The binder, a nanobody, covers a mostly helical surface on DNA endonuclease V from Kyanoviridae, where two helical stretches and nearby loops present a mix of nonpolar and charged side chains. All structures and binding effects described here come from computation, and none has been measured.

Target sequence: MQVFDNFLPNREFGPLQEAFLAEDFPWFYNPRVIAGQTNPNLYQMCHSFYMNWEWQSQYRNLVAPVLNRLDILTPLRIKANLTFKMDDNYESGWHHDYEAAGKIQDHNTAIFYVTTSNGPTLFEDSKVECVENRLVLFKNKDKHCGTYATDAKERVVINFNFLSP

Starting nanobody: DVQLQASGGGSVQAGGSLRLSCVASQNVSDFNLLGWYRQVPGSQRERVALIIFGAAYYAGSVEGRFTISRDNAKNSIYLQMNNLKPEDSAVYYCRAASDGKYWGQGTQVTVSS

The predicted pose of the binder on its target:
């Protein structure tokens, strides 16, 4: 697992953050963060950029500064998530991202933090604090779990699943 | 310090056209976000059209009618507004952002029915 602070120069991060936090940025409601979620208060907003071997968003250029710095041979999924302030740091659920049975070997996951909050990403033996303009890079075999923030109105991250050369 | 000077506003009949201009005091190519916002008194300033990382994005209410562009040689950004409607009446502000964040002074657009 690798953690990179101040991943984008300010001239790129500022515009990226502003676009994602704009009132008219299109977010889509997801009532369950993971399959089998039973707590009705644990939901998220999503925006899909890339899925099913297709670009799905007219906003695809927003992720380009991050993409251009990742060693991506083949993108698998690119998705932004937004969660709102909660009264506790609830866990959204432990999972592996984008696992394909028997066809895709180990692939990479990157999480880019658009906002700062007290909602870390949890790993089995560590955590990564939610700090704006931070990127965490890890293998999909590593389980992880997002958390909800109590100290910020909006928690926004961008998830990248991809194959490297 | 960057200065933005907006112009080209005015009064027009519904169905008409206007072109807004914004001249920057430095190269517009230095900004990763360029664009136009508008504000009606008593409301929040809303996005109209942006160029972010070289791609144009439009509010749904203006898509197909408005076109944002830039001219690096003239240090200018433009908003071509076609088929104007009374609900397009507002003060239009240009914006540039990169390391710093800057607004123009605004130009009034009035569309009569």
């Amino acid at each position: 697992m690798q953690v990179f602070d101040n991943f984008l120069p300010n001239r790129e991060f500022g515009p990226l953050q502003e676009a994602f936090l704009a009132e008219d940025f299109p977010w889509f409601y997801n009532p369950r963060v993971i399959a089998g979620q039973t707590n009705p208060n644990l939901y998220q907003m999503c925006h899909s950029f890339y899925m099913n071997w297709e670009w799905q968003s007219q906003y695809r250029n927003l992720v380009a500064p991050v993409l251009n710095r990742l060693d991506i041979l083949t993108p698998l999924r690119i998705k932004a998530n937004l969660t709102f302030k909660m009264d506790d740091n609830y866990e959204s659920g432990w999972h592996h991202d984008y696992e394909a049975a028997g066809k895709i070997q180990d692939h990479n996951t990157a999480i880019f933090y658009v906002t700062t909050s007290n909602g870390p990403t949890l790993f089995e033996d560590s955590k990564v604090e939610c700090v704006e303009n931070r990127l965490v890079l890890f293998k999909n075999k590593d389980k992880h779990c997002g958390t909800y923030a109590t100290d910020a109105k909006e928690r926004v991250v961008i998830n990248f699943n991809f194959l490297s050369p | 310090d960057v200065q933005l000077q907006a112009s080209g506003g005015g009064s027009v009949q519904a169905g008409g056209s206007l072109r807004l201009s914004c001249v920057a005091s430095q190269n517009v190519s230095d900004f990763n976000l360029l664009g136009w916002y508008r504000q009606v008194p008593g409301s929040q300033r809303e996005r109209v059209a942006l160029i972010i990382f070289g791609a144009a994005y439009y509010a749904g209410s203006v898509e197909g009618r408005f076109t944002i562009s830039r001219d690096n040689a003239k240090n200018s950004i433009y908003l071509q507004m076609n088929n104007l409607k009374p609900e397009d009446s507002a003060v239009y502000y240009c914006r540039a952002a990169s390391d710093g964040k800057y607004w123009g002074q605004g130009t009034q657009v009035t569309v009569s029915s």

Residues are numbered sequentially along each chain, not by an antibody scheme. Every change is made in the binder, and each mutant is compared with the current lead, initially the starting design.

## Mutant 1: S98Y

Problem: The binder's Ser98, in the CDR3 loop, rests against the target's Arg11. What happens if it becomes a large aromatic residue?

Solution: S98Y is predicted to destabilize the complex. No reliable binding arrangement emerges, so the cause is uncertain, though the ring may be too bulky here.

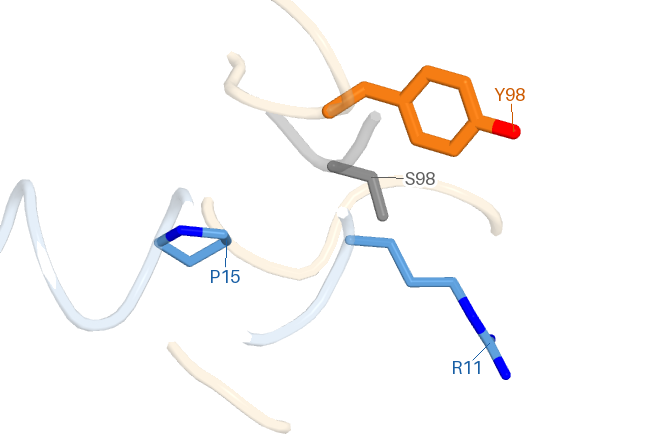
S98Y near the target's Arg11 and Pro15, with the old side chain gray, the new one orange and target residues blue. The close-ups each come from a single predicted structure, whose polar contacts are dashed; some don't hold up in repeat predictions, and the text doesn't count them.

## Mutant 2: I52L/A97N

Problem: Ile52 in CDR2 lies against the target's Leu62, while Ala97 in CDR3 only grazes Pro15 and Glu18. How do a reshaped nonpolar side chain and a new amide fare together?

Solution: The calculation strongly favors the pair, and I52L/A97N becomes the current lead. Leu52 sits on the target's Pro15. Asn97 fits against Gly14 and Pro15 and hydrogen-bonds to both the Gly14 backbone and Glu18. Glycine, lacking a side chain, probably leaves the helix backbone accessible to the amide, although this mutant cannot divide the credit between the two changes.

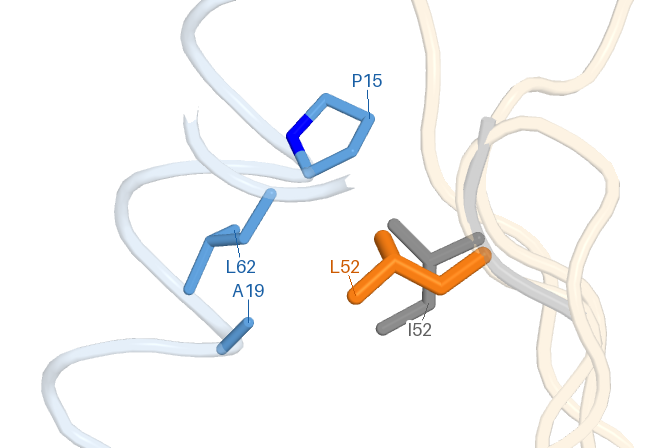
I52L with the target's Pro15, Ala19 and Leu62.

## Mutant 3: N32D

Problem: Asn32 in CDR1 hydrogen-bonds to the backbone of the target's Arg11 and touches Pro15. Would an acid of similar shape suit a spot beside arginine?

Solution: N32D is predicted to destabilize the complex greatly. Asp32 forms a salt bridge with Arg11, but it loses the backbone hydrogen bond and sits close to the target's negative Glu12. Those costs likely outweigh the new attraction.

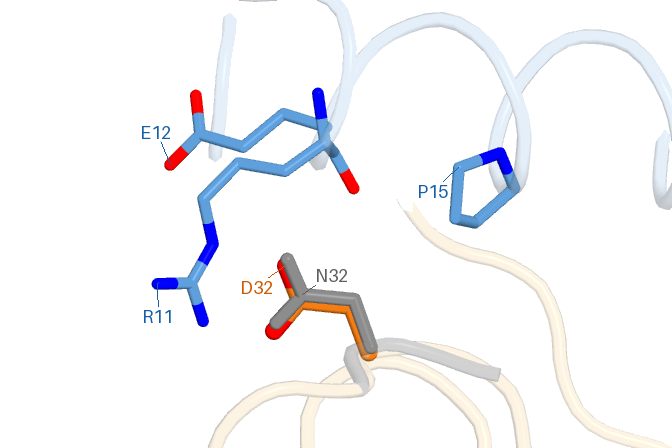
N32D with the target's Arg11, Glu12 and Pro15.

## Mutant 4: F53G

Problem: Phe53 in CDR2 contacts the target's Glu12, Pro15, Leu16, Asn61, Leu62 and Pro65, and its backbone hydrogen-bonds to Asn61. What follows from removing the side chain?

Solution: This mutant is heavily disfavored by the calculation and has no dependable placement on the target. The ring spans both helical stretches, so removing it probably empties the nonpolar center of the interface.

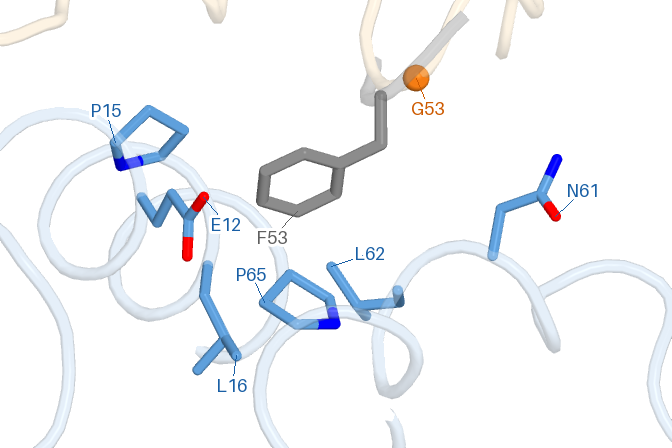
F53G with the target's Glu12, Pro15, Leu16, Asn61, Leu62 and Pro65.

## Mutant 5: D99G

Problem: Asp99 in CDR3 leans on the target's Arg11 and hydrogen-bonds to its backbone. How does glycine compare?

Solution: D99G is predicted to stabilize the complex and joins I52L/A97N in the current lead. Gly99 merely brushes the target's Asn10, Arg11, Gly14 and Pro15, while the binder's Tyr57 gains contact with Gln58. These contacts do not readily explain the gain. Glycine may let the loop settle more comfortably, or shedding a negative charge may help.

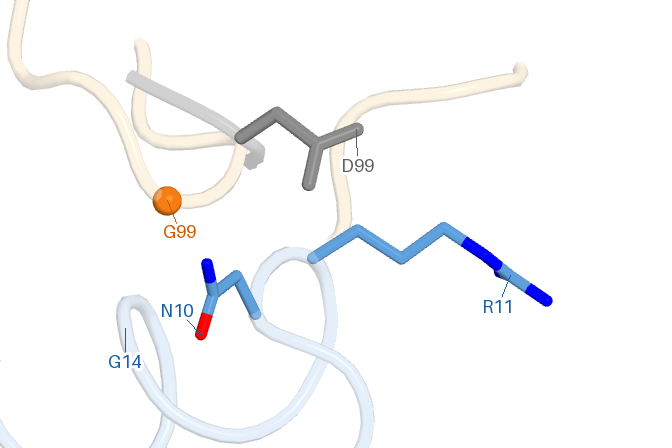
D99G with the target's Asn10, Arg11 and Gly14.

## Mutant 6: L52Y/N97I

Problem: Leu52 now nestles against the target's Pro15 and Ala19, and Asn97 bonds to the Gly14 backbone and Glu18. What do tyrosine and isoleucine do in their places?

Solution: A large destabilization is predicted, with no trustworthy model of the complex. Tyrosine may crowd the helix, and isoleucine cannot make the amide's hydrogen bonds. Either change could be responsible.

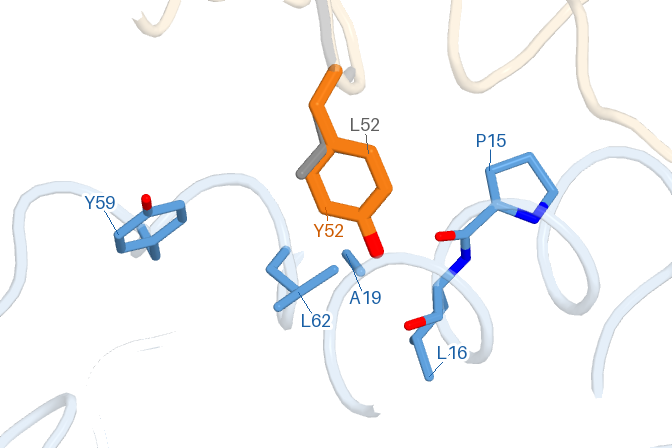
L52Y with the two designs superposed, showing the target's Pro15, Leu16, Ala19, Tyr59 and Leu62.

## Mutant 7: Y57K/N97F

Problem: Tyr57 in CDR2 lies along the target's Gln58 and Tyr59 and hydrogen-bonds to the Gln58 backbone. What if it becomes lysine while Asn97, the partner of Gly14 and Glu18, becomes phenylalanine?

Solution: The calculation strongly disfavors this combination and cannot place it with confidence. Losing an aromatic surface at position 57 and a polar group at 97 may weaken two separate parts of the interface.

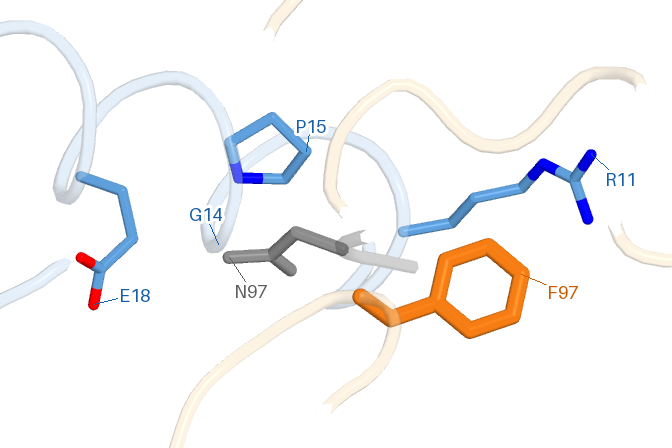
N97F with the target's Arg11, Gly14, Pro15 and Glu18.

## Mutant 8: G99E

Problem: Gly99 skims the target around Asn10 and Arg11. How does glutamate, an acid with a longer reach than the original aspartate, perform?

Solution: G99E is disfavored by the calculation. Glu99 rests on Arg11 without forming a salt bridge, and the binder's Ser98 gains a hydrogen bond to the Arg11 backbone. Both acids add contacts yet trail glycine, suggesting that loop freedom or the absence of charge matters more here.

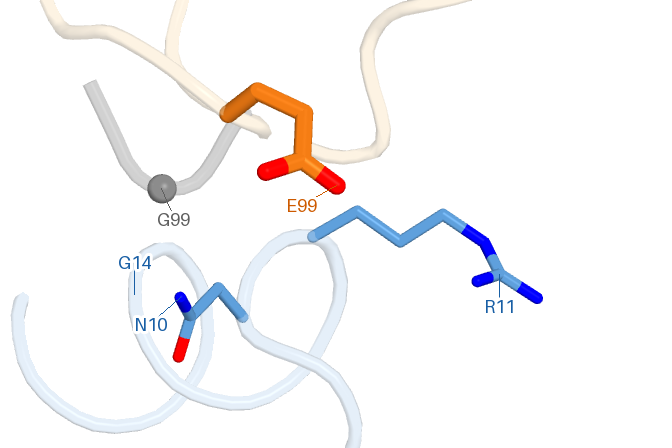
G99E with the target's Asn10, Arg11 and Gly14.

## Mutant 9: L52Q/Y57M

Problem: Leu52 covers the target's Pro15 and Ala19, and Tyr57 meets Gln58 and Tyr59. What is the effect of flexible glutamine and methionine at these CDR2 positions?

Solution: Together they are predicted to destabilize the complex severely, and the binder is modelled on a different patch. Gln52 contacts the target's Tyr90 and Glu91 and hydrogen-bonds to the Glu91 backbone, while Met57 only grazes Glu91, Gly93 and Trp94. The move probably reflects a poorer fit at the original site.

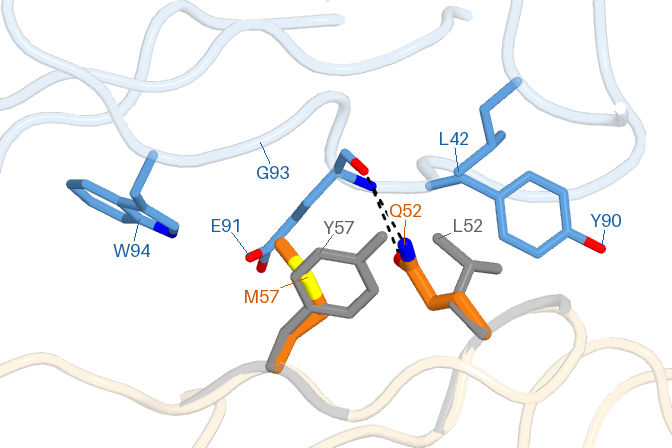
L52Q/Y57M with the two designs superposed, showing the target's Leu42, Tyr90, Glu91, Gly93 and Trp94.

## Mutant 10: N32G/N97R

Problem: Asn32 bonds to the target's backbone at Arg11, and Asn97 to the Gly14 backbone and Glu18. What happens with glycine at 32 and a positive arginine at 97?

Solution: The calculation disfavors this mutant. Arg97 lies against Gly14, Pro15 and Glu18 and forms a salt bridge with Glu18, but Gly32 scarcely reaches Arg11 and Pro15. Both hydrogen bonds to the backbone disappear, as does the contact between the binder's Leu52 and Pro15. The charge pair seems insufficient compensation.

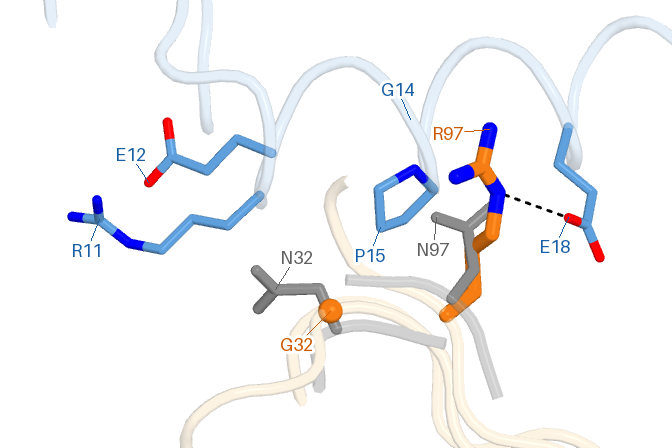
N32G/N97R with the target's Arg11, Glu12, Gly14, Pro15 and Glu18.

## Mutant 11: N97K/S98G

Problem: Asn97 engages the target's Gly14, Pro15 and Glu18, while Ser98 now has only glancing contact with Asn10 and Arg11. How does CDR3 respond to lysine followed by glycine?

Solution: Predicted stability falls sharply, and no convincing binding arrangement is found. Lysine may be a poor substitute for the compact amide, and adjacent glycines at 98 and 99 may leave the loop too mobile.

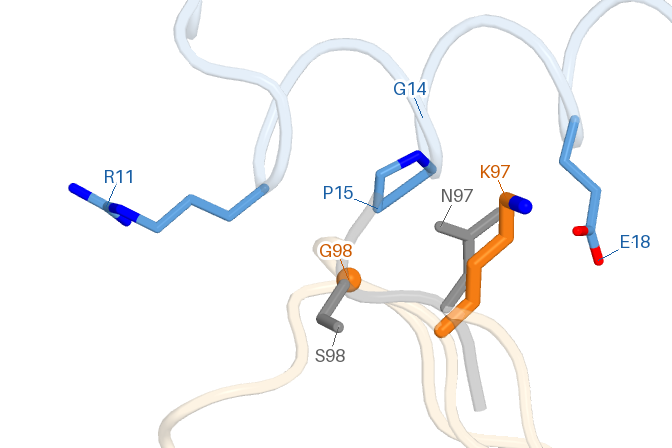
N97K/S98G with the target's Arg11, Gly14, Pro15 and Glu18.

## Mutant 12: N97M

Problem: Asn97 offers both close packing and hydrogen bonds around the target's Gly14 and Glu18. What does nonpolar methionine do as a single change?

Solution: N97M is strongly disfavored by the calculation. Met97 covers Gly14, Pro15 and Glu18 but makes neither hydrogen bond. The binder's Leu52 also loses Ala19, and Tyr57 loses its bond to the target's Gln58. Filling the space is apparently not enough.

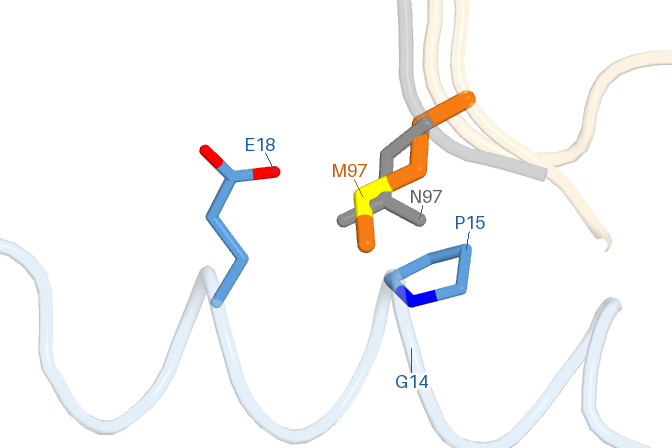
N97M with the target's Gly14, Pro15 and Glu18.

## Mutant 13: N32A/N97A

Problem: Asn32 and Asn97 both touch the target's Pro15 and hydrogen-bond to the backbone nearby. What results from trimming both to alanine?

Solution: The double change is predicted to destabilize the complex substantially. Ala32 still rests on Pro15, but Ala97 hardly meets it. The binder's Leu33 loses Glu18, and Leu52 loses Pro15 and Ala19, suggesting that the amides help seat the surrounding residues on the helix.

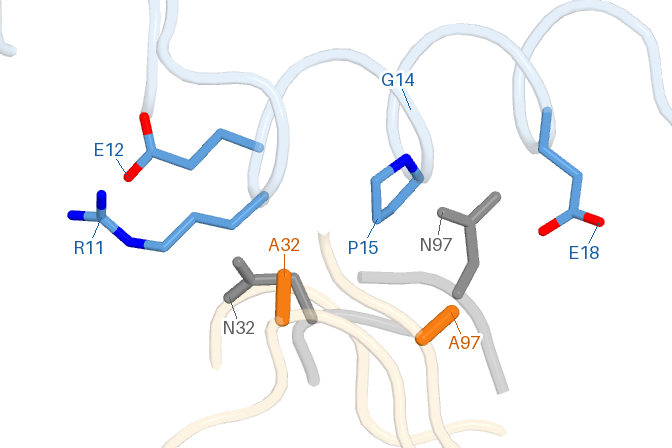
N32A/N97A with the target's Arg11, Glu12, Gly14, Pro15 and Glu18.

## Mutant 14: N97S

Problem: Asn97 links the target's Gly14 backbone and Glu18 through its amide. How does a smaller polar residue compare?

Solution: The calculation disfavors N97S by a wide margin. Ser97 only brushes Pro15 and Glu18, making neither hydrogen bond, and the binder's Leu52 loses Ala19. Serine is probably too short. Taken with the methionine result, this suggests that the position needs both reach and polarity.

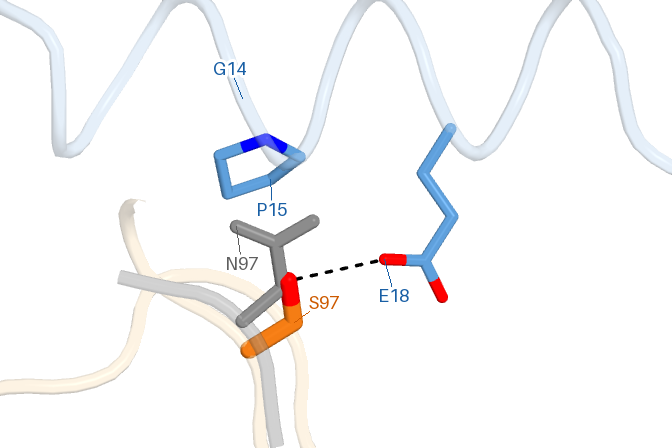
N97S with the target's Gly14, Pro15 and Glu18.

## Mutant 15: K101Y

Problem: Lys101 in CDR3 is just within reach of the target's Glu18. What does an uncharged aromatic residue do there?

Solution: K101Y is predicted to destabilize the complex. Tyr101 makes no consistent contact with the target. Lysine may offer a longer-range attraction to Glu18 or support the loop's shape, but the contacts alone do not settle this.

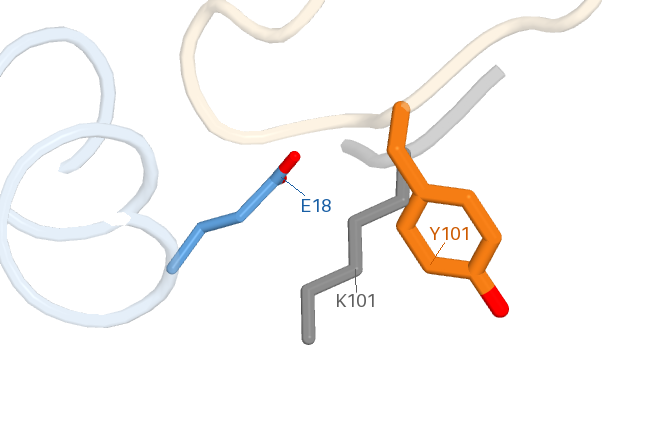
K101Y with the target's Glu18.

## Mutant 16: A55N

Problem: Ala55 in CDR2 makes faint contact with the target's Asn61. What comes of placing an amide opposite that amide?

Solution: The calculation finds A55N about neutral, so the current lead stays. Asn55 packs against Asn61 and hydrogen-bonds to it, but the new bond may do little more than replace bonds to water.

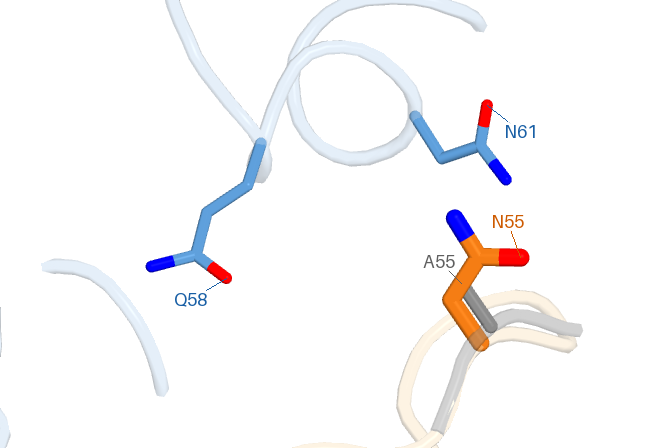
A55N with the target's Gln58 and Asn61.

## What the target wants

The best design carries I52L/A97N/D99G. The calculation strongly favors it over the start, and its interface is modelled with confidence.

Final nanobody: DVQLQASGGGSVQAGGSLRLSCVASQNVSDFNLLGWYRQVPGSQRERVALILFGAAYYAGSVEGRFTISRDNAKNSIYLQMNNLKPEDSAVYYCRANSGGKYWGQGTQVTVSS

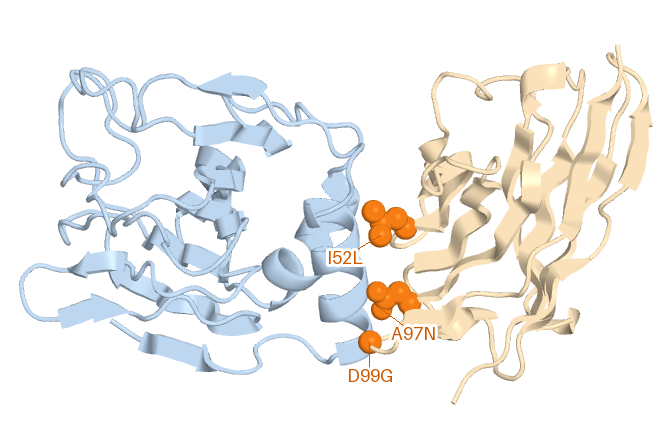
The whole final complex, with the target pale blue, the binder pale orange and side chains that differ from the start as orange spheres.

The predictions favor a nonpolar core around the target's Pro15. The binder's Phe53 reaches across to Leu62 and Pro65, with Leu52 and Leu33 also resting on the proline. Asparagines at binder positions 32 and 97 supply hydrogen bonds to the target's backbone, and Asn97 also engages Glu18. Tyr57 covers the target's Gln58 and Tyr59. The binder's Arg47 and Arg95 form salt bridges with Asp24 and Glu18, respectively, although neither arginine is tested by a change.

Nearer the edge, the calculation prefers glycine to either acid at binder position 99, serine to tyrosine at 98 and lysine to tyrosine at 101, while 55 accepts alanine or asparagine. The predictions argue against removing the ring at 53, placing an acid at 32 beside the target's Glu12, or trading Asn97 for a shorter or nonpolar side chain. An added salt bridge or hydrogen bond does not by itself bring a predicted gain on this surface.